Sequence variants of a nanobody against a bacterial helix-hairpin-helix protein

The target was a helix-hairpin-helix domain-containing protein from Bacteria.

Target sequence: MKLSVVAPSDKHLAIRDFQRIPGVGRQIAEDLWALGYRSVEELRGQDPDSMYEKLCDQSHVIIDRCMLYVFRCAVYFASNSRHDPELLKWWRWKDRQKAANE

Starting nanobody (VHH), numbered sequentially along the chain: DVQLVESGGGLVQPGGSLRLSCAASGFTFSIYLMGWFRQAPGKEREFIGAISRFGGSTFYAVSVKGRFTISRDNSKNTLYLQMNSLRPEDTAVYYCAANSSFYFIEEELDYWGQGTLVTVSS

The predicted pose of the binder on its target:
Amino acid sequence: MKLSVVAPSDKHLAIRDFQRIPGVGRQIAEDLWALGYRSVEELRGQDPDSMYEKLCDQSHVIIDRCMLYVFRCAVYFASNSRHDPELLKWWRWKDRQKAANE
Amino acid sequence: DVQLVESGGGLVQPGGSLRLSCAASGFTFSIYLMGWFRQAPGKEREFIGAISRFGGSTFYAVSVKGRFTISRDNSKNTLYLQMNSLRPEDTAVYYCAANSSFYFIEEELDYWGQGTLVTVSS
């Protein structure tokens, strides 16, 4: 591989882009990359439940259900040009029915 | 200073029940993924189960599924393990553990308790 002074890797750029999403830090940005997403725009119209299920299926570790709430917020963020500040708080996307489905 | 302190261990007959508690202090309990492990003498530590920080989902090892129930009370900073239909092979020191990330990876857990002994014998 030719080491270049030109640009960061595509992954590095995607990781930075994802971190614009409220509640998405480095690790969750890595998860979005592993799910096959390459930009915030690609989250538009995606299904957060399917994203969470796919991540759990790909992973050999236990992932807190709160990740689903972060994905709901992320899809909302990507799908709207204007945002209600309350809906940028990922914990507002919890579902009492899902909390009870233990 | 962070502490996880298990209690409720003891001697119980096969088929019996025990409820373990894990009292947490020194950190914001409600934002931690919590779980239980156990270690029998001379054996490797075994994952028992985990519970999400909002209590929305639980995960159990096959060996205890259907007999053990994990719960938490974030208002009391306490994690629980209800153990039913106990068997001699459940004899072990039981540990609670906490992680601030969304991932429950044994090698990367933030805090561990000191353990409480459960002995199941006839």

All structures and outcomes described here were predicted by computation, and none was measured.

(1) G56D replaced a glycine in the binder's CDR2 loop that only grazed target Arg65. The predicted effect was large and positive, and this mutant became the incumbent, the design on which further edits were made. Asp56 lay against target Tyr69 and hydrogen-bonded to it, while binder Phe54 gained contact with target Trp91. The carboxylate probably anchored the loop in a way glycine could not.

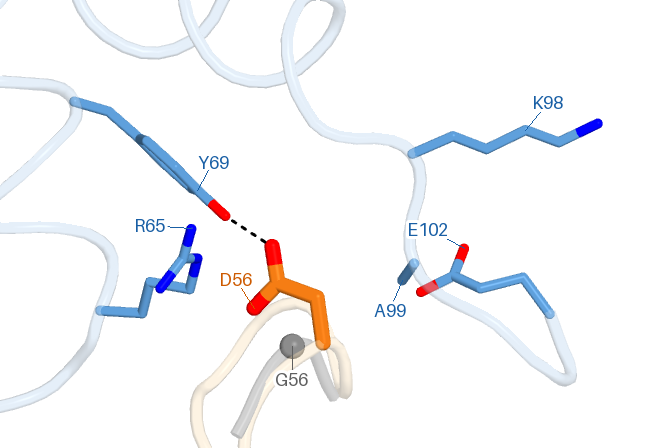
G56D with target Arg65, Tyr69 and Lys98, showing the old residue in gray, the new side chain in orange and target residues in blue. Dashes in these pictures mark polar contacts in a single prediction; the discussion ignores those that don't recur across predictions.

(2) L33N put an amide in place of a CDR1 leucine that rested on target Asp64. The mutant came out far behind in the prediction. Asn33 hydrogen-bonded to Asp64, but binder Arg53 lost its packing and backbone hydrogen bond with that residue, and binder Asp56 no longer rested on target Tyr69. The amide may have competed with Arg53 for the aspartate.

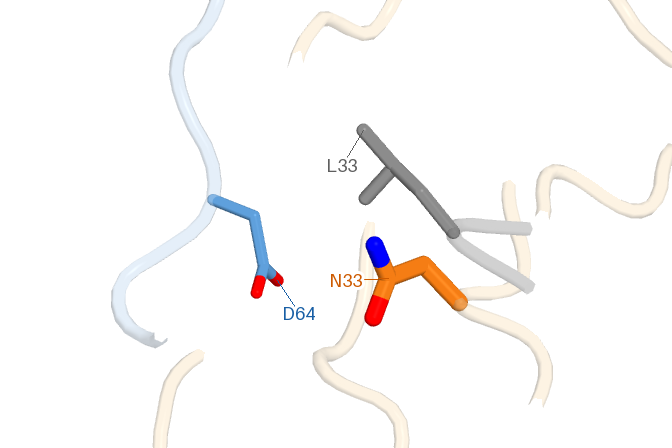
L33N beside target Asp64.

(3) L33M exchanged the same leucine, next to target Asp64, for methionine. The modelled interaction got stronger, and the edit was kept. Met33 still touched Asp64, while packing was lost between binder Phe54 and target Trp90 and Trp91, and between binder Asp56 and target Tyr69. The contacts did not explain the gain, though a flexible nonpolar chain may have fitted better.

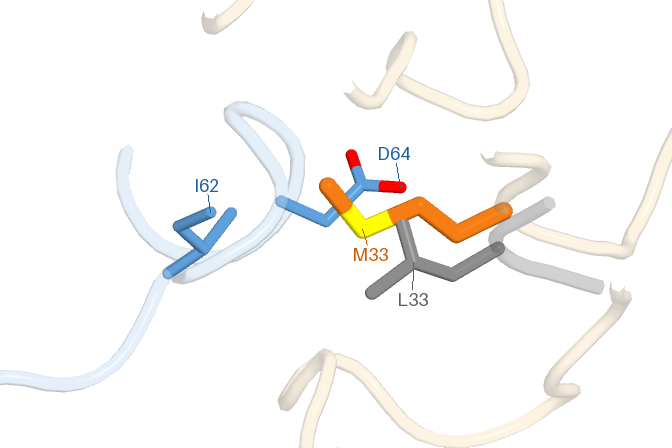
L33M with target Ile62 and Asp64.

(4) I31D placed a charge at a CDR1 position where isoleucine had no stable contact with the target. The predicted effect was roughly neutral, and the incumbent stayed. Binder Asp31 found no lasting partner either, which probably made the exchange tolerable despite some repacking elsewhere.

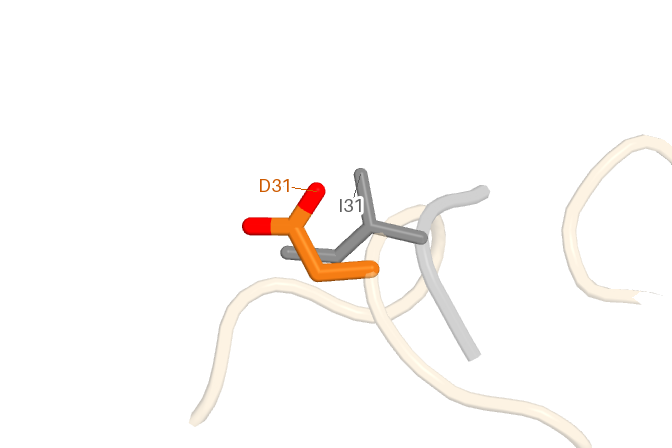
I31D, with no target residue near enough to be drawn.

(5) S52D+R53H+F54M changed a stretch of CDR2. Binder Ser52 had brushed target Asp64 and Arg65. Binder Arg53 had touched target Cys66 and held Asp64 through a salt bridge and a backbone hydrogen bond, and binder Phe54 had lain against target Cys66, Tyr69 and Lys94. The mutant was far inferior by the score and could not be placed reliably. Losing the salt bridge or the aromatic ring may have mattered, but the edits were not separated.

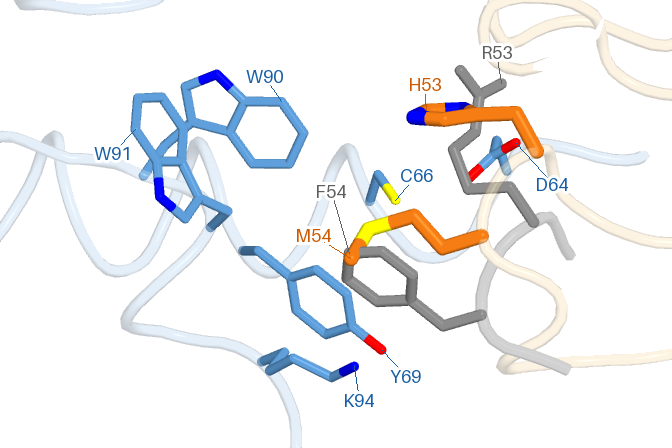
F54M and R53H with target Asp64, Cys66, Tyr69, Trp90, Trp91 and Lys94.

(6) S57G+N99I+Y103H spanned CDR2 and CDR3. Binder Ser57 had touched target Arg65, and binder Asn99 had no steady partner. Binder Tyr103 had contacted target Gln27, Ile63 and Met67 and hydrogen-bonded to Asp31. The mutant came out ahead in the prediction, and all three edits were carried forward. His103 kept the hydrogen bond and met target Gln27, Val61 and Ile63, whereas Gly57 scarcely reached the target and Ile99 made no stable contact. Binder Phe54 regained target Trp90 and Trp91, and binder Asp56 settled on target Tyr69, away from the like charge of target Asp95. Better seating of CDR2 may have helped, but no single edit could be credited.

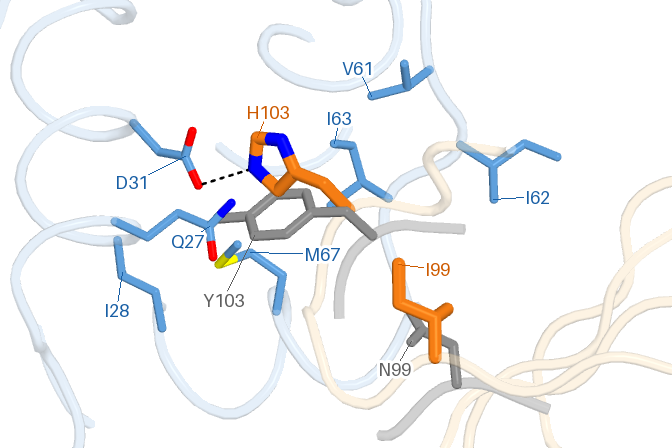
Y103H and N99I with target Gln27, Asp31, Val61, Ile63 and Met67.

(7) D56M replaced the CDR2 aspartate that touched target Arg65 and hydrogen-bonded to Tyr69. The modelled interaction became much weaker than the incumbent's. Met56 had no consistent contact, and the binder shifted on the target. Together with the first mutant, this suggested that the polar link to Tyr69 helped position the loop.

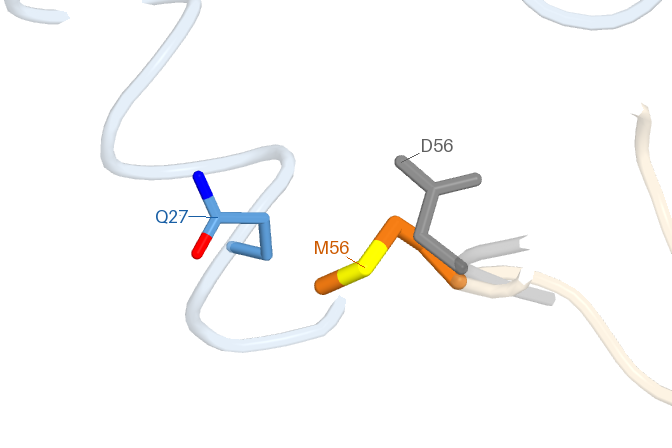
D56M with target Gln27, the old binder laid onto the new pose.

(8) H103K substituted lysine for the CDR3 histidine that contacted target Gln27, Val61 and Ile63 and hydrogen-bonded to Asp31. The predicted effect was negative, so histidine stayed. Lys103 formed a salt bridge with target Asp31 and still touched Val61, but not Gln27 or Ile63. The charge pair apparently did not make up for the packing of a ring.

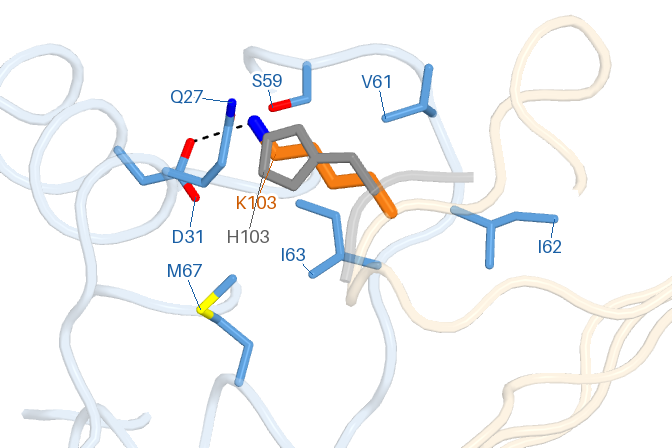
H103K with target Gln27, Asp31, Val61 and Ile63.

(9) M33N exchanged the CDR1 methionine lying on target Asp64 for asparagine. By the score, the mutant was far inferior to the incumbent. No dependable binding geometry emerged, but the result agreed with the second mutant in suggesting that this position needed a nonpolar side chain, even beside an aspartate.

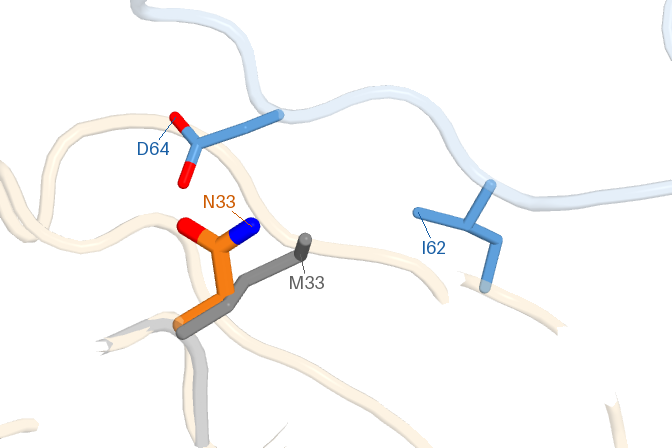
M33N with target Ile62 and Asp64, overlaid on the incumbent's pose.

(10) S52L enlarged the CDR2 serine that sat against target Arg65. The predicted effect was strongly negative, and the binder's position was uncertain. A branched leucine may have been too bulky for the site.

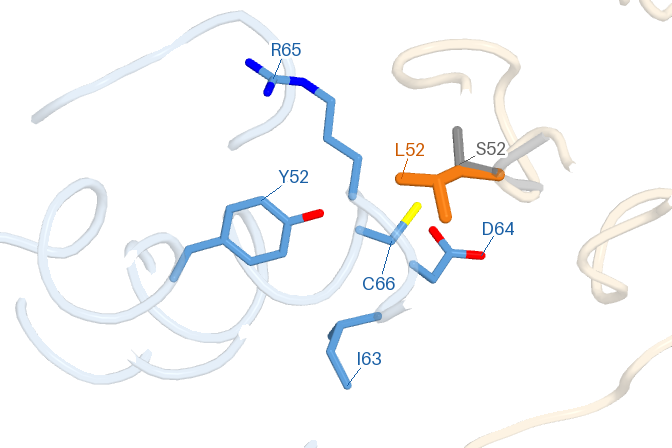
S52L with target Asp64, Arg65 and Cys66, overlaid on the incumbent's pose.

(11) S52R gave the same position, adjoining target Arg65, a long cationic side chain. This mutant fell far behind the incumbent in the prediction and yielded no trustworthy complex. Crowding was a plausible cause, perhaps compounded by repulsion from Arg65.

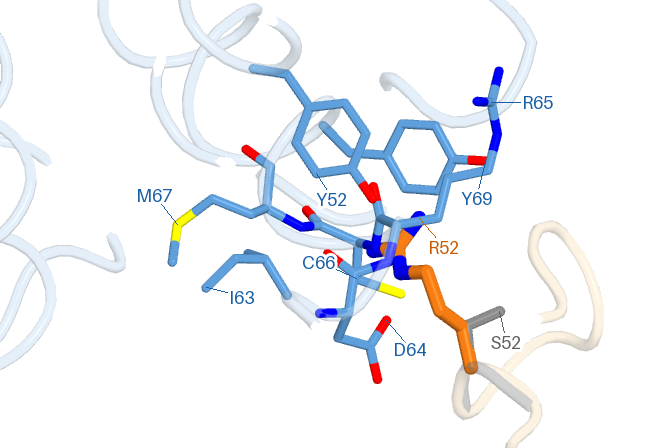
S52R with target Asp64, Arg65 and Tyr69, overlaid on the incumbent's pose.

(12) F102E replaced a CDR3 phenylalanine that nestled among target Asp64, Cys66, Met67, Val70 and Trp90 and shared a main-chain hydrogen bond with Asp64. The modelled interaction got much weaker, with no reliable placement of the binder. A carboxylate would be costly to bury in this largely hydrophobic patch, which probably explained the loss.

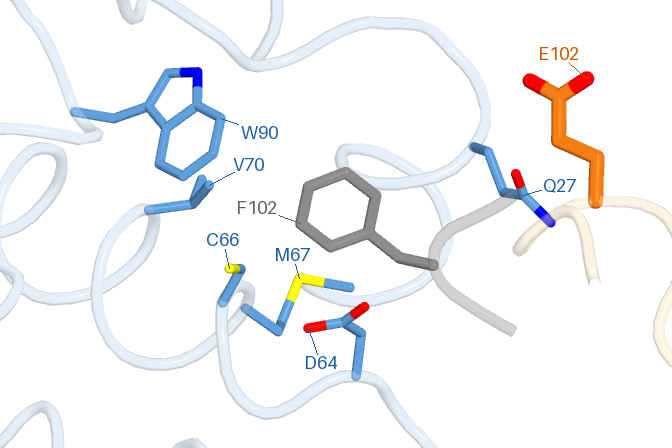
F102E with target Asp64, Cys66, Met67, Val70 and Trp90, overlaid on the incumbent's pose.

(13) S52W swapped the CDR2 serine next to target Arg65 for tryptophan. The mutant proved far inferior by the score. Trp52 touched target Asp64 and Arg65, but binder Asp56 lost its packing against target Tyr69 and lay near the like charges of target Asp64 and Asp95. Binder Phe54 also lost target Trp91. The added bulk seemed to displace its neighbours in the loop.

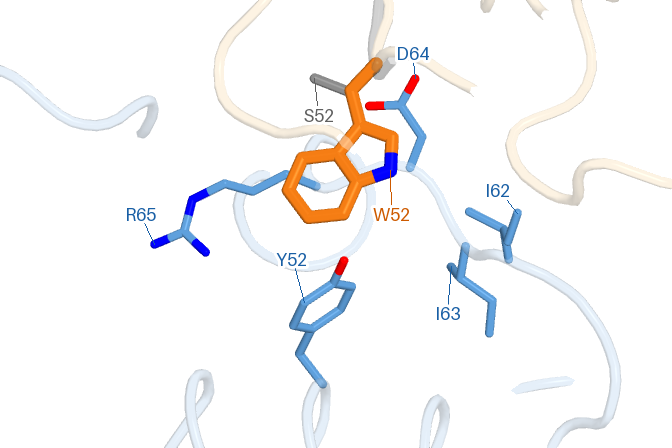
S52W with target Ile62, Ile63, Asp64 and Arg65.

(14) A50N+S52L+F59I altered three CDR2 residues. Ala50 had lightly touched target Ile62, binder Ser52 had contacted target Arg65, and binder Phe59 had rested on target Ile62. The combination came out far behind in the prediction, and its contacts could not be assigned. S52L alone had been very damaging, so the effects of the other edits remained unknown.

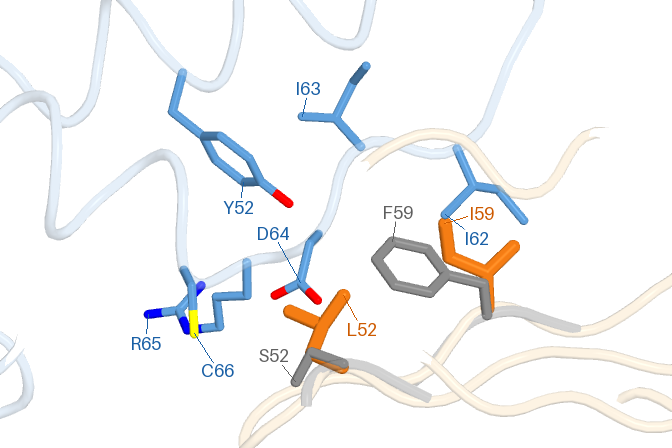
F59I and S52L with target Ile62, Asp64 and Arg65, overlaid on the incumbent's pose.

(15) F59E put glutamate in place of the CDR2 ring that rested on target Ile62. A large negative effect was predicted, and the binder had no well-defined orientation. The charged side chain was probably a poor partner for the nonpolar isoleucine.

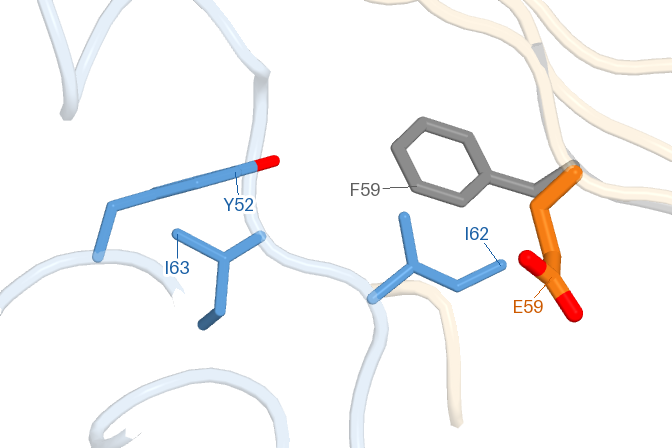
F59E with target Tyr52, Ile62 and Ile63, overlaid on the incumbent's pose.

(16) F54P+H103Y+F104W changed CDR2 and CDR3. Binder Phe54 had contacted target Cys66, Tyr69, Trp90, Trp91 and Lys94, and binder His103 had met target Gln27, Asp31, Val61 and Ile63. Binder Phe104 had lain on target Ile62 and paired with its backbone. The modelled interaction was much weaker. Pro54 retained only target Cys66. Tyr103 kept the hydrogen bond to target Asp31 but lost Gln27, Trp104 preserved both interactions with target Ile62, and binder Ile105 lost target Val61. Removal of the Phe54 ring was a plausible cause, although no mutant isolated it.

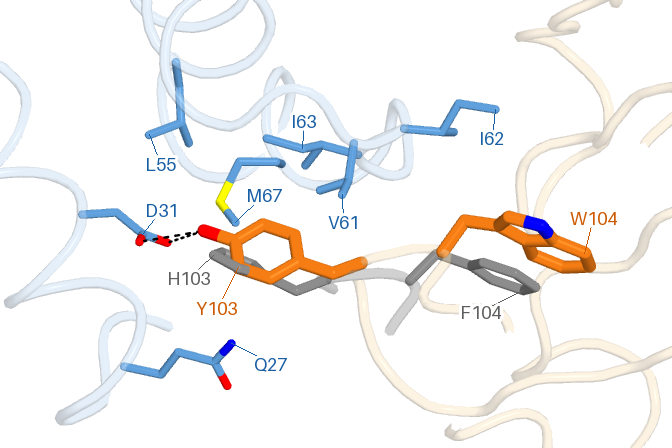
H103Y and F104W with target Gln27, Asp31, Val61, Ile62 and Ile63.

The best design overall was mutant 6, which carried L33M+G56D+S57G+N99I+Y103H. It was far superior to the start by the score, and its interface was predicted with confidence.

Final sequence: DVQLVESGGGLVQPGGSLRLSCAASGFTFSIYMMGWFRQAPGKEREFIGAISRFGDGTFYAVSVKGRFTISRDNSKNTLYLQMNSLRPEDTAVYYCAAISSFHFIEEELDYWGQGTLVTVSS

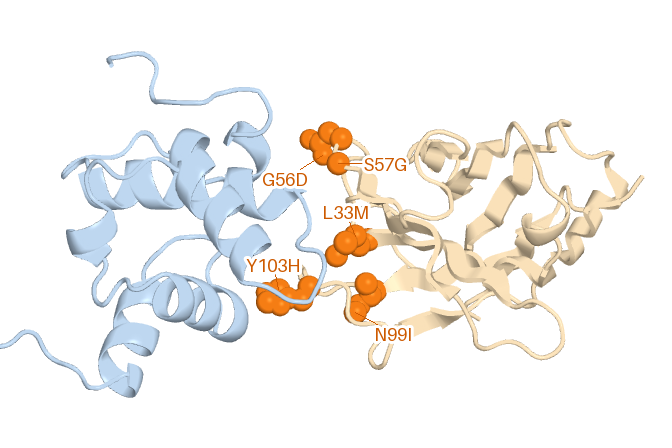
The whole final complex, with the target in pale blue, the binder in pale orange and side chains that differ from the start as orange spheres.

The predictions favored a binder that gripped the target's Val61 to Asp64 loop and the adjoining helices. Binder Phe102 and Phe104 paired with that loop's backbone, and the Phe102 ring covered the hydrophobic patch around target Met67, Val70 and Trp90. Binder Phe47, Phe59 and Phe104 gathered around target Ile62, and binder Ile105 met target Val61. The salt bridge from binder Arg53 to target Asp64 and the aromatic packing of binder Phe54 extended this core, though neither was tested alone.

Elsewhere on the binder, the predictions favored a nonpolar residue at 33, preferably methionine, a small serine at 52, and an aspartate at 56 to hydrogen-bond with target Tyr69. At binder position 103, a histidine that both packed and hydrogen-bonded was preferred to lysine. They disfavored asparagine at 33, bulk at 52, glycine or methionine at 56, and glutamate in place of the rings at 59 and 102. A new hydrogen bond or salt bridge brought no predicted benefit where it came at the cost of existing packing.